User: Which surface does this minibinder cover on TmcA, the tRNA(Met) cytidine acetyltransferase from Alphaproteobacteria?
Target: MTQIAPARFDDIAAIVGLMQRAYRGEESKKGWTSEADLIDGDRTTPEDIGKVLANPNHHFLVARDAAGQIIGCADIEWLDDPARSCSFGKFAVEPSLQGSGLGKQLMQAAEAAAVAVFGAHRMTMTVIEGRAELVAFYQRRGYRATGSAVSMADIHHDPSMTRGHNLILLEYDKSLQTKWA
Starting binder: PIFIWDVELILRKMEVNLERALERERRSKGDGDDEAAREDVRRAKRRLEIFKEFASSGQFNSEDFASALRRR

In silico complex, binder last:
Amino acid sequence: MTQIAPARFDDIAAIVGLMQRAYRGEESKKGWTSEADLIDGDRTTPEDIGKVLANPNHHFLVARDAAGQIIGCADIEWLDDPARSCSFGKFAVEPSLQGSGLGKQLMQAAEAAAVAVFGAHRMTMTVIEGRAELVAFYQRRGYRATGSAVSMADIHHDPSMTRGHNLILLEYDKSLQTKWA
Amino acid sequence: PIFIWDVELILRKMEVNLERALERERRSKGDGDDEAAREDVRRAKRRLEIFKEFASSGQFNSEDFASALRRR
Repeated sequence: MTQIAPARFDDIAAIVGLMQRAYRGEESKKGWTSEADLIDGDRTTPEDIGKVLANPNHHFLVARDAAGQIIGCADIEWLDDPARSCSFGKFAVEPSLQGSGLGKQLMQAAEAAAVAVFGAHRMTMTVIEGRAELVAFYQRRGYRATGSAVSMADIHHDPSMTRGHNLILLEYDKSLQTKWA
Repeated sequence: PIFIWDVELILRKMEVNLERALERERRSKGDGDDEAAREDVRRAKRRLEIFKEFASSGQFNSEDFASALRRR
């Protein structure tokens, strides 16, 4: 039985390992290889994860299998904005388990936590332009493009972070407000 | 899947959010921003109260929590 729970500091190494394996899995898909090479943020470090786990604006979830192995993760960041938004990121699923429904379960847990922990009305994420399978996954979960786009060059002052490419981040969002009559 | 809710962790985060909402309310000058700040404080207090109630009953799910927020 899959268990989804907040990450602990003892999980950091396993989380980093999972994220690295997930990036390698994306690289083996021909449509994703160049994207992994273009994103310096794909080189997540234990220090980066430690800062996230210590930050009260973040809520980091891990999924464990029956043996206790971390097989998925996702982060929710409370943006403290007028729209009451959380940002969804650091999303990774064990490559051998992609297509198993685990990603959907993680996203559902993240959406529930965003409402419960932060009182969020909206979940958002950015996706590097061209990641069609990831976009399709978000769209199946009810996310839609907002029409907003940001160049990564405008976010980062160091061109080496994007390896000299002008990467475009497309924003997607979903209302988390209950639609009960 | 089994969802584990770390009650102490979640309460800490809710309290931080409440403190931030209270600070914004204290700094507001009146107008649309003032009303929004007051509503944020009400939401944060209600969410914290209801979460404490559900946490005392053991594990809960987001559907039950969302339903409780709507009724109050």

Expert: It covers the target's N-terminal strand, a largely nonpolar helix face around A113 to F118, and neighbouring loops bearing N57, D80 and R84. The binder pairs its own strand with the target's and lays three helices alongside. All structures here are modelled, so every effect on binding is a prediction. Each step edits the best binder so far, called the reference.

User: Is R47→T, in the binder's second helix, favourable or unfavourable?

Expert: Strongly unfavourable, by prediction. R47 lies against target F118 and G119, despite the like charge of target R84 nearby. With threonine, no reliable binding mode emerges, perhaps because it lacks arginine's reach.

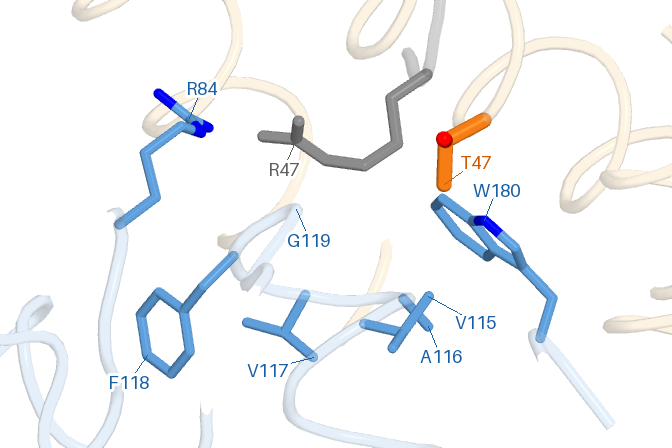
R47→T near target R84, F118 and G119, with the old side chain gray, the new one orange and target residues blue. The close-ups each come from a single predicted structure, whose polar contacts are dashed; the text goes by what most predictions agree on, which may be fewer bonds.

User: Is binding lower or higher after P1→S, at the binder's tip?

Expert: Lower, in the model. Serine still meets target T2 and Q105, but farther away, binder R43 loses its packing on target R84, and R47 on target F118. The local contacts don't explain this.

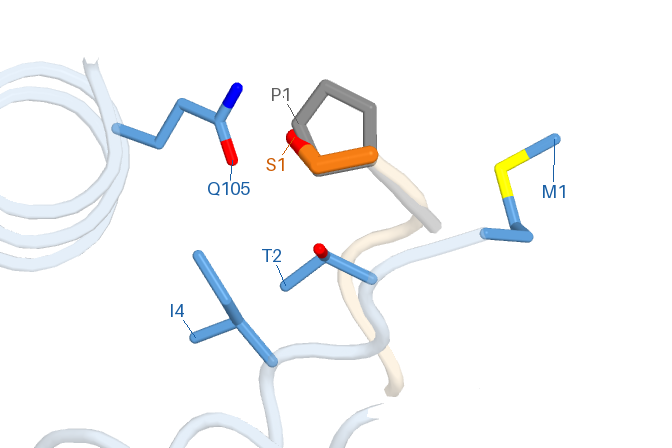
P1→S beside target T2 and Q105.

User: Does R43→H give a stronger binder, a weaker one, or no change?

Expert: A weaker one is predicted. Second-helix R43 packs against target R84, while histidine only grazes it. The lost packing may outweigh any relief from charge repulsion.

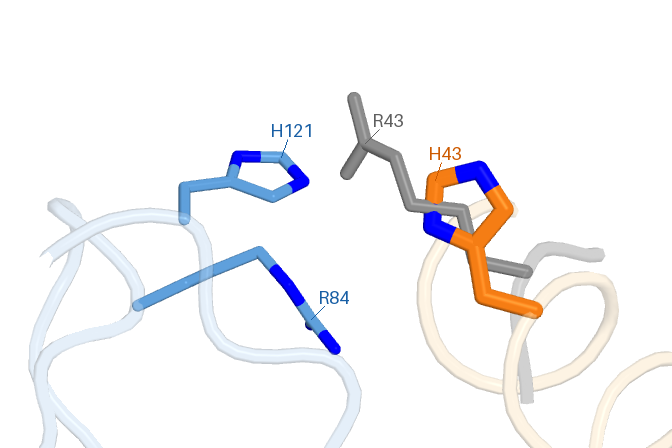
R43→H with target R84 and H121.

User: Suppose we introduce I10→L/R47→L. What happens to binding?

Expert: It is expected to fall sharply. First-helix I10 rests on target V117 and R47 on target F118 and G119, but the variant has no dependable placement. Either edit could be responsible.

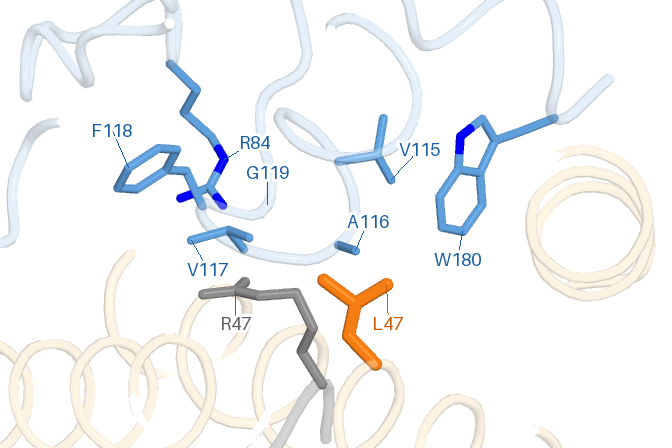
R47→L near target F118 and G119.

User: Would P1→T/R47→F be favourable?

Expert: It is predicted to be very unfavourable. The model cannot settle on a complex, so there are no new contacts to read. Phenylalanine offers bulk without arginine's hydrogen-bond donors, though the tip edit may also contribute.

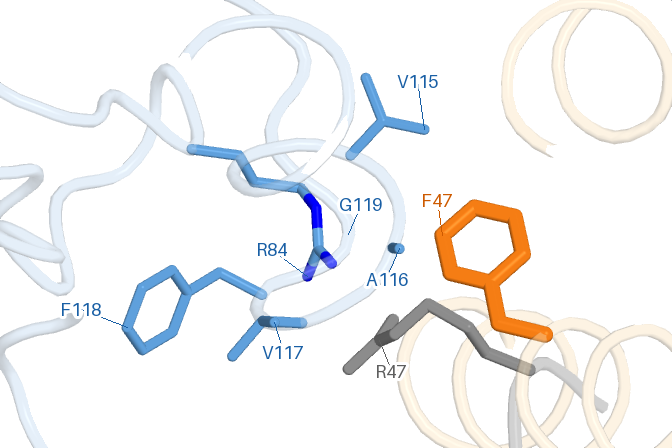
R47→F near target R84 and F118.

User: Does I4→L/R47→K leave binding lower or higher?

Expert: Much lower, as modelled, again without a trustworthy arrangement. Lysine keeps the charge but lacks arginine's flat guanidinium group. Binder I4 pairs with target I4, and leucine generally suits strands less well, so the blame cannot be assigned.

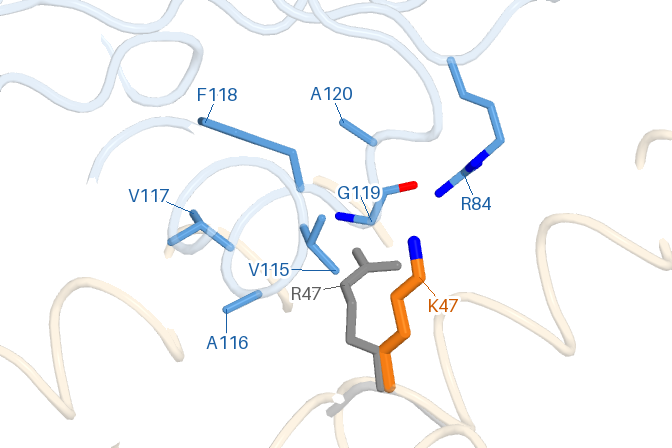
R47→K overlaid on the reference pose, near target V117, F118 and G119.

User: How would you class D6→L: stronger, weaker or unchanged?

Expert: Far weaker, by prediction. D6, in the loop after the binder's strand, only brushes target P6, yet leucine leaves the docking uncertain. Contacts don't account for that; aspartate might help start the first helix.

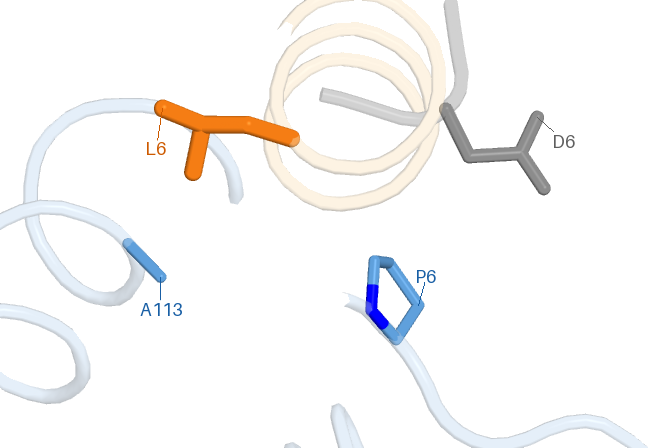
D6→L overlaid on the reference pose, near target P6 and A113.

User: What happens with N17→V, in the first helix?

Expert: Predicted binding increases. Asparagine skims target W78, V117 and F118, whereas valine packs against F118. Binder M14 also gains target V117, although R43 loses its packing on target R84. A nonpolar side chain probably suits this greasy patch better. The variant becomes the reference.

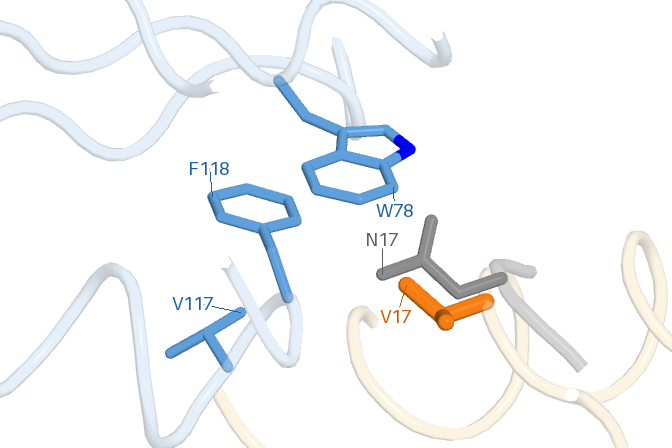
N17→V facing target W78, V117 and F118.

User: Is E63→Y/A66→V, in the third helix, favourable or unfavourable?

Expert: Neither; it looks neutral in the model. Neither original residue has a consistent target contact. V66 now rests on target A112 and V115, and Y63 grazes target Q108, without evident net benefit. The reference stands.

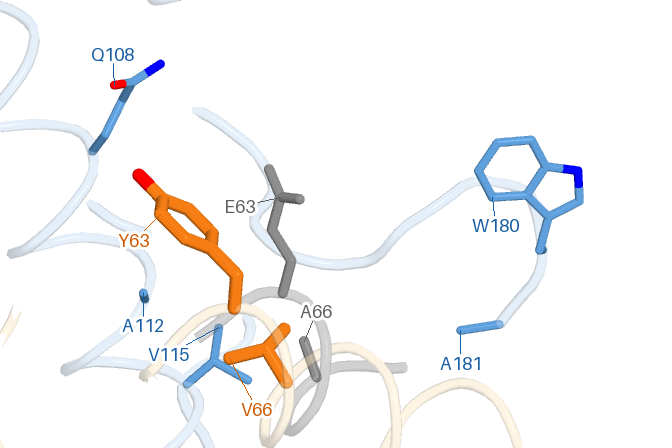
E63→Y/A66→V near target Q108, A112 and V115.

User: Lower or higher after E63→D alone?

Expert: Essentially the same, by prediction. Neither acid holds a lasting contact with the target, so shortening it probably matters little. E63 stays.

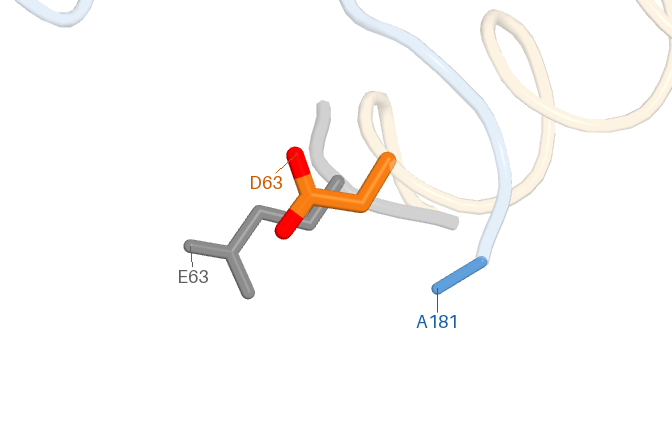
E63→D with target A181.

User: Where does P1→V/I10→A fall: stronger, weaker or no change?

Expert: Stronger, as computed. V1 keeps target T2 and Q105 and adds target I4, while binder F3 picks up target Q108. A10 largely gives up isoleucine's contact with target V117. Better packing at the tip is plausible, but neither edit is tested alone. Both carry forward.

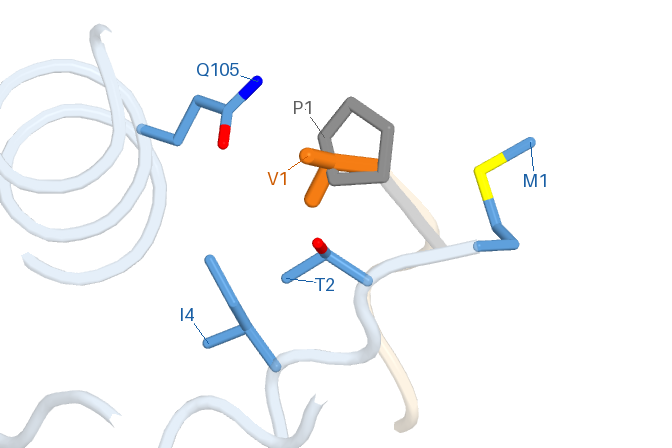
P1→V among target T2, I4 and Q105.

User: Say we add F3→V/R43→Y/A66→V. What does binding do?

Expert: It is predicted to rise. Y43 packs on target R84 and G119, where arginine by now only skims target H121. V66 trades alanine's faint touch on target W180 for packing on target V115. In the strand, V3 loses most of phenylalanine's contact with target I4, Q108 and A109. Binder R47 also regains target F118, and R70 target T178.

Tyrosine may supply packing without repelling R84, but the credit cannot be divided. All three edits enter the reference.

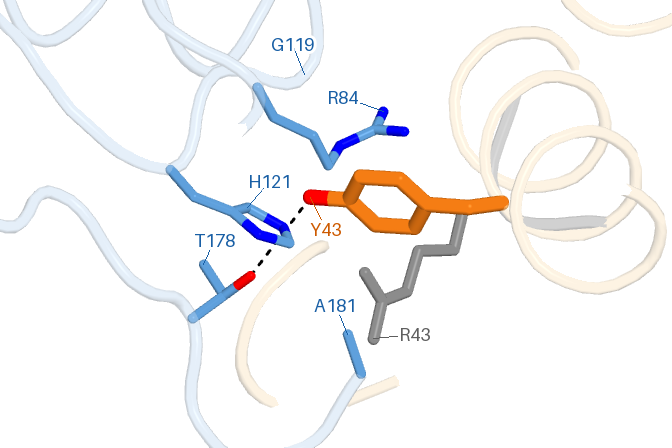
R43→Y beside target R84, G119 and H121.

User: Is F65→M, in the third helix, favourable?

Expert: Favourable, the model suggests. Methionine touches target A116 less than phenylalanine does, but binder L69 now packs there. R47 gains a hydrogen bond to the backbone of target V115, and Y43 one to target H121, while K13 and Y43 lose packing on target F118 and G119, respectively. The flexible side chain may let its neighbours settle closer. M65 is kept.

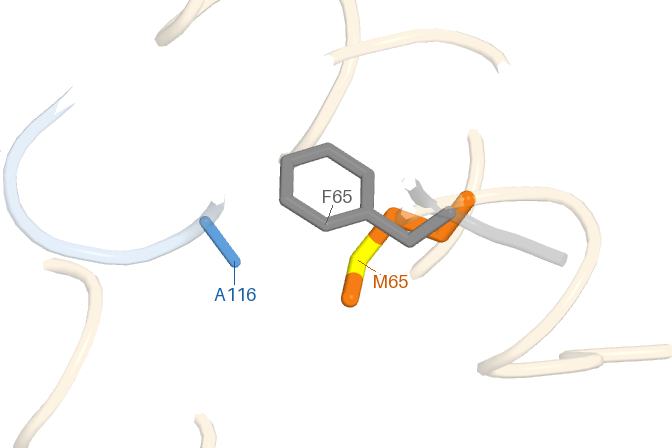
F65→M next to target A116.

User: Is binding lower or higher with I2→T, in the strand?

Expert: Neither; the prediction hardly moves. Threonine loses packing on target M1 but keeps the backbone hydrogen bonds to target T2 and I4, while binder K13 and R47 gain target F118. Backbone pairing seems to matter most here. I2 remains.

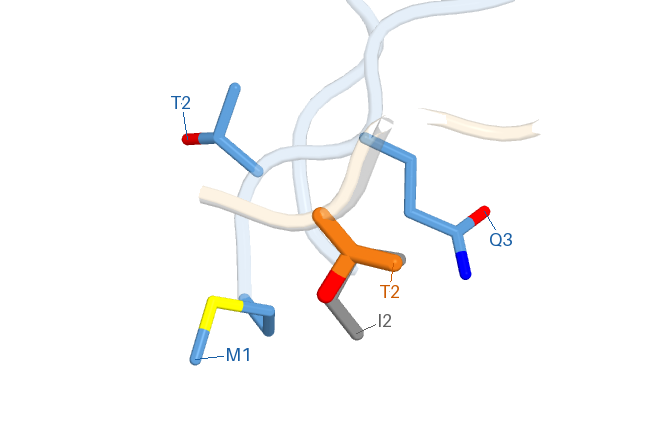
I2→T alongside target M1, T2 and Q3.

User: Stronger, weaker or unchanged with L69→I, in the third helix?

Expert: Stronger, in the prediction. Leucine contacts target A116, while isoleucine covers V115 too, perhaps because its earlier branch fits this flat face. Binder D6, Y43 and V66 gain packing on target P6, G119 and V115, respectively. The two hydrogen bonds gained with M65 disappear, as does binder R70's packing on V115. This becomes the reference.

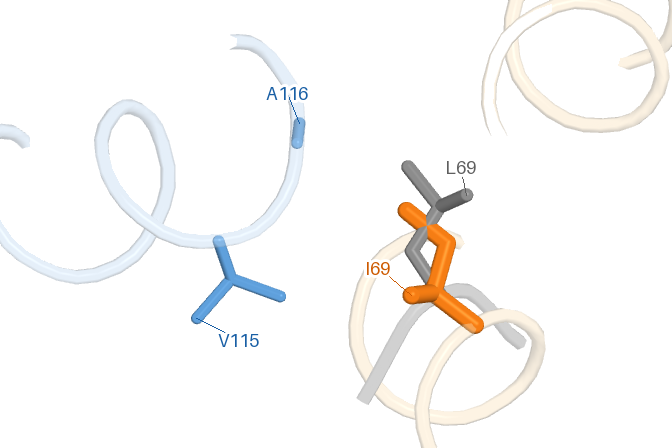
L69→I against target V115 and A116.

User: And if we introduce R20→N, in the first helix?

Expert: Predicted binding stays put. Arginine hydrogen-bonds to target N57, while asparagine merely brushes target D80, so that bond appears dispensable. The reference keeps R20.

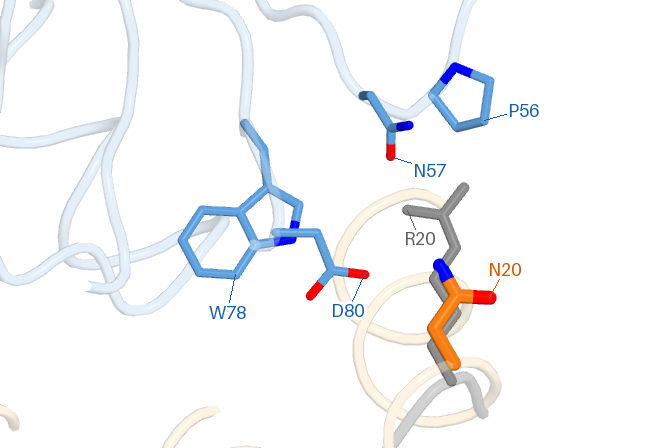
R20→N near target N57 and D80.

User: Which design comes out best overall?

Expert: The one carrying P1→V/F3→V/I10→A/N17→V/R43→Y/F65→M/A66→V/L69→I. It is predicted to bind far better than the starting design, with a confidently modelled interface.
Final binder: VIVIWDVELALRKMEVVLERALERERRSKGDGDDEAAREDVRYAKRRLEIFKEFASSGQFNSEDMVSAIRRR

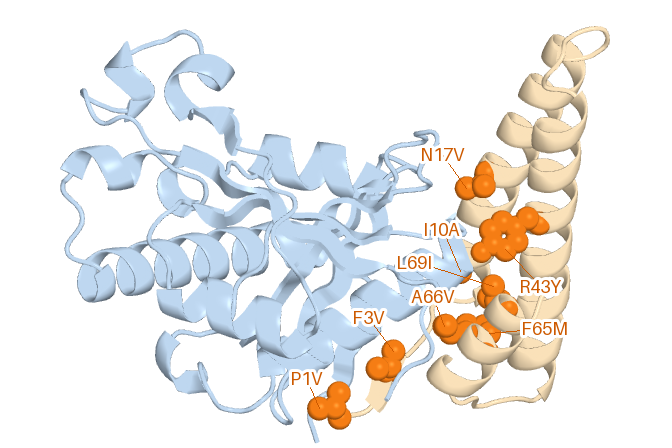
The final complex, with the target pale blue, the binder pale orange and the changed side chains as orange spheres.

User: What does this target want from a binder?

Expert: The predictions favour backbone pairing of binder positions 2 and 4 with the target's first strand, plus nonpolar packing along its helix: valine at 17 against target F118, isoleucine at 69 against target V115 and A116, and methionine over phenylalanine at 65. Valines at 1, 3 and 66, alanine at 10 and tyrosine at 43 belong to favoured combinations, with their individual worth unresolved.

They also favour keeping binder R47, which ends up hydrogen-bonded to the backbone of target A116 and V117. Every variant lacking it fares far worse, though only threonine is tested alone. Binder W5 on target A113 and A116, K13 at target H58 and H59, and the salt bridges from R24 to target D80 and D40 to target R84 appear in both the starting and final models, but are never edited.

Binder positions 20 and 63, and the side chain at 2, look tolerant. The predictions argue against serine at 1, leucine at 6, histidine at 43 and giving up arginine at 47.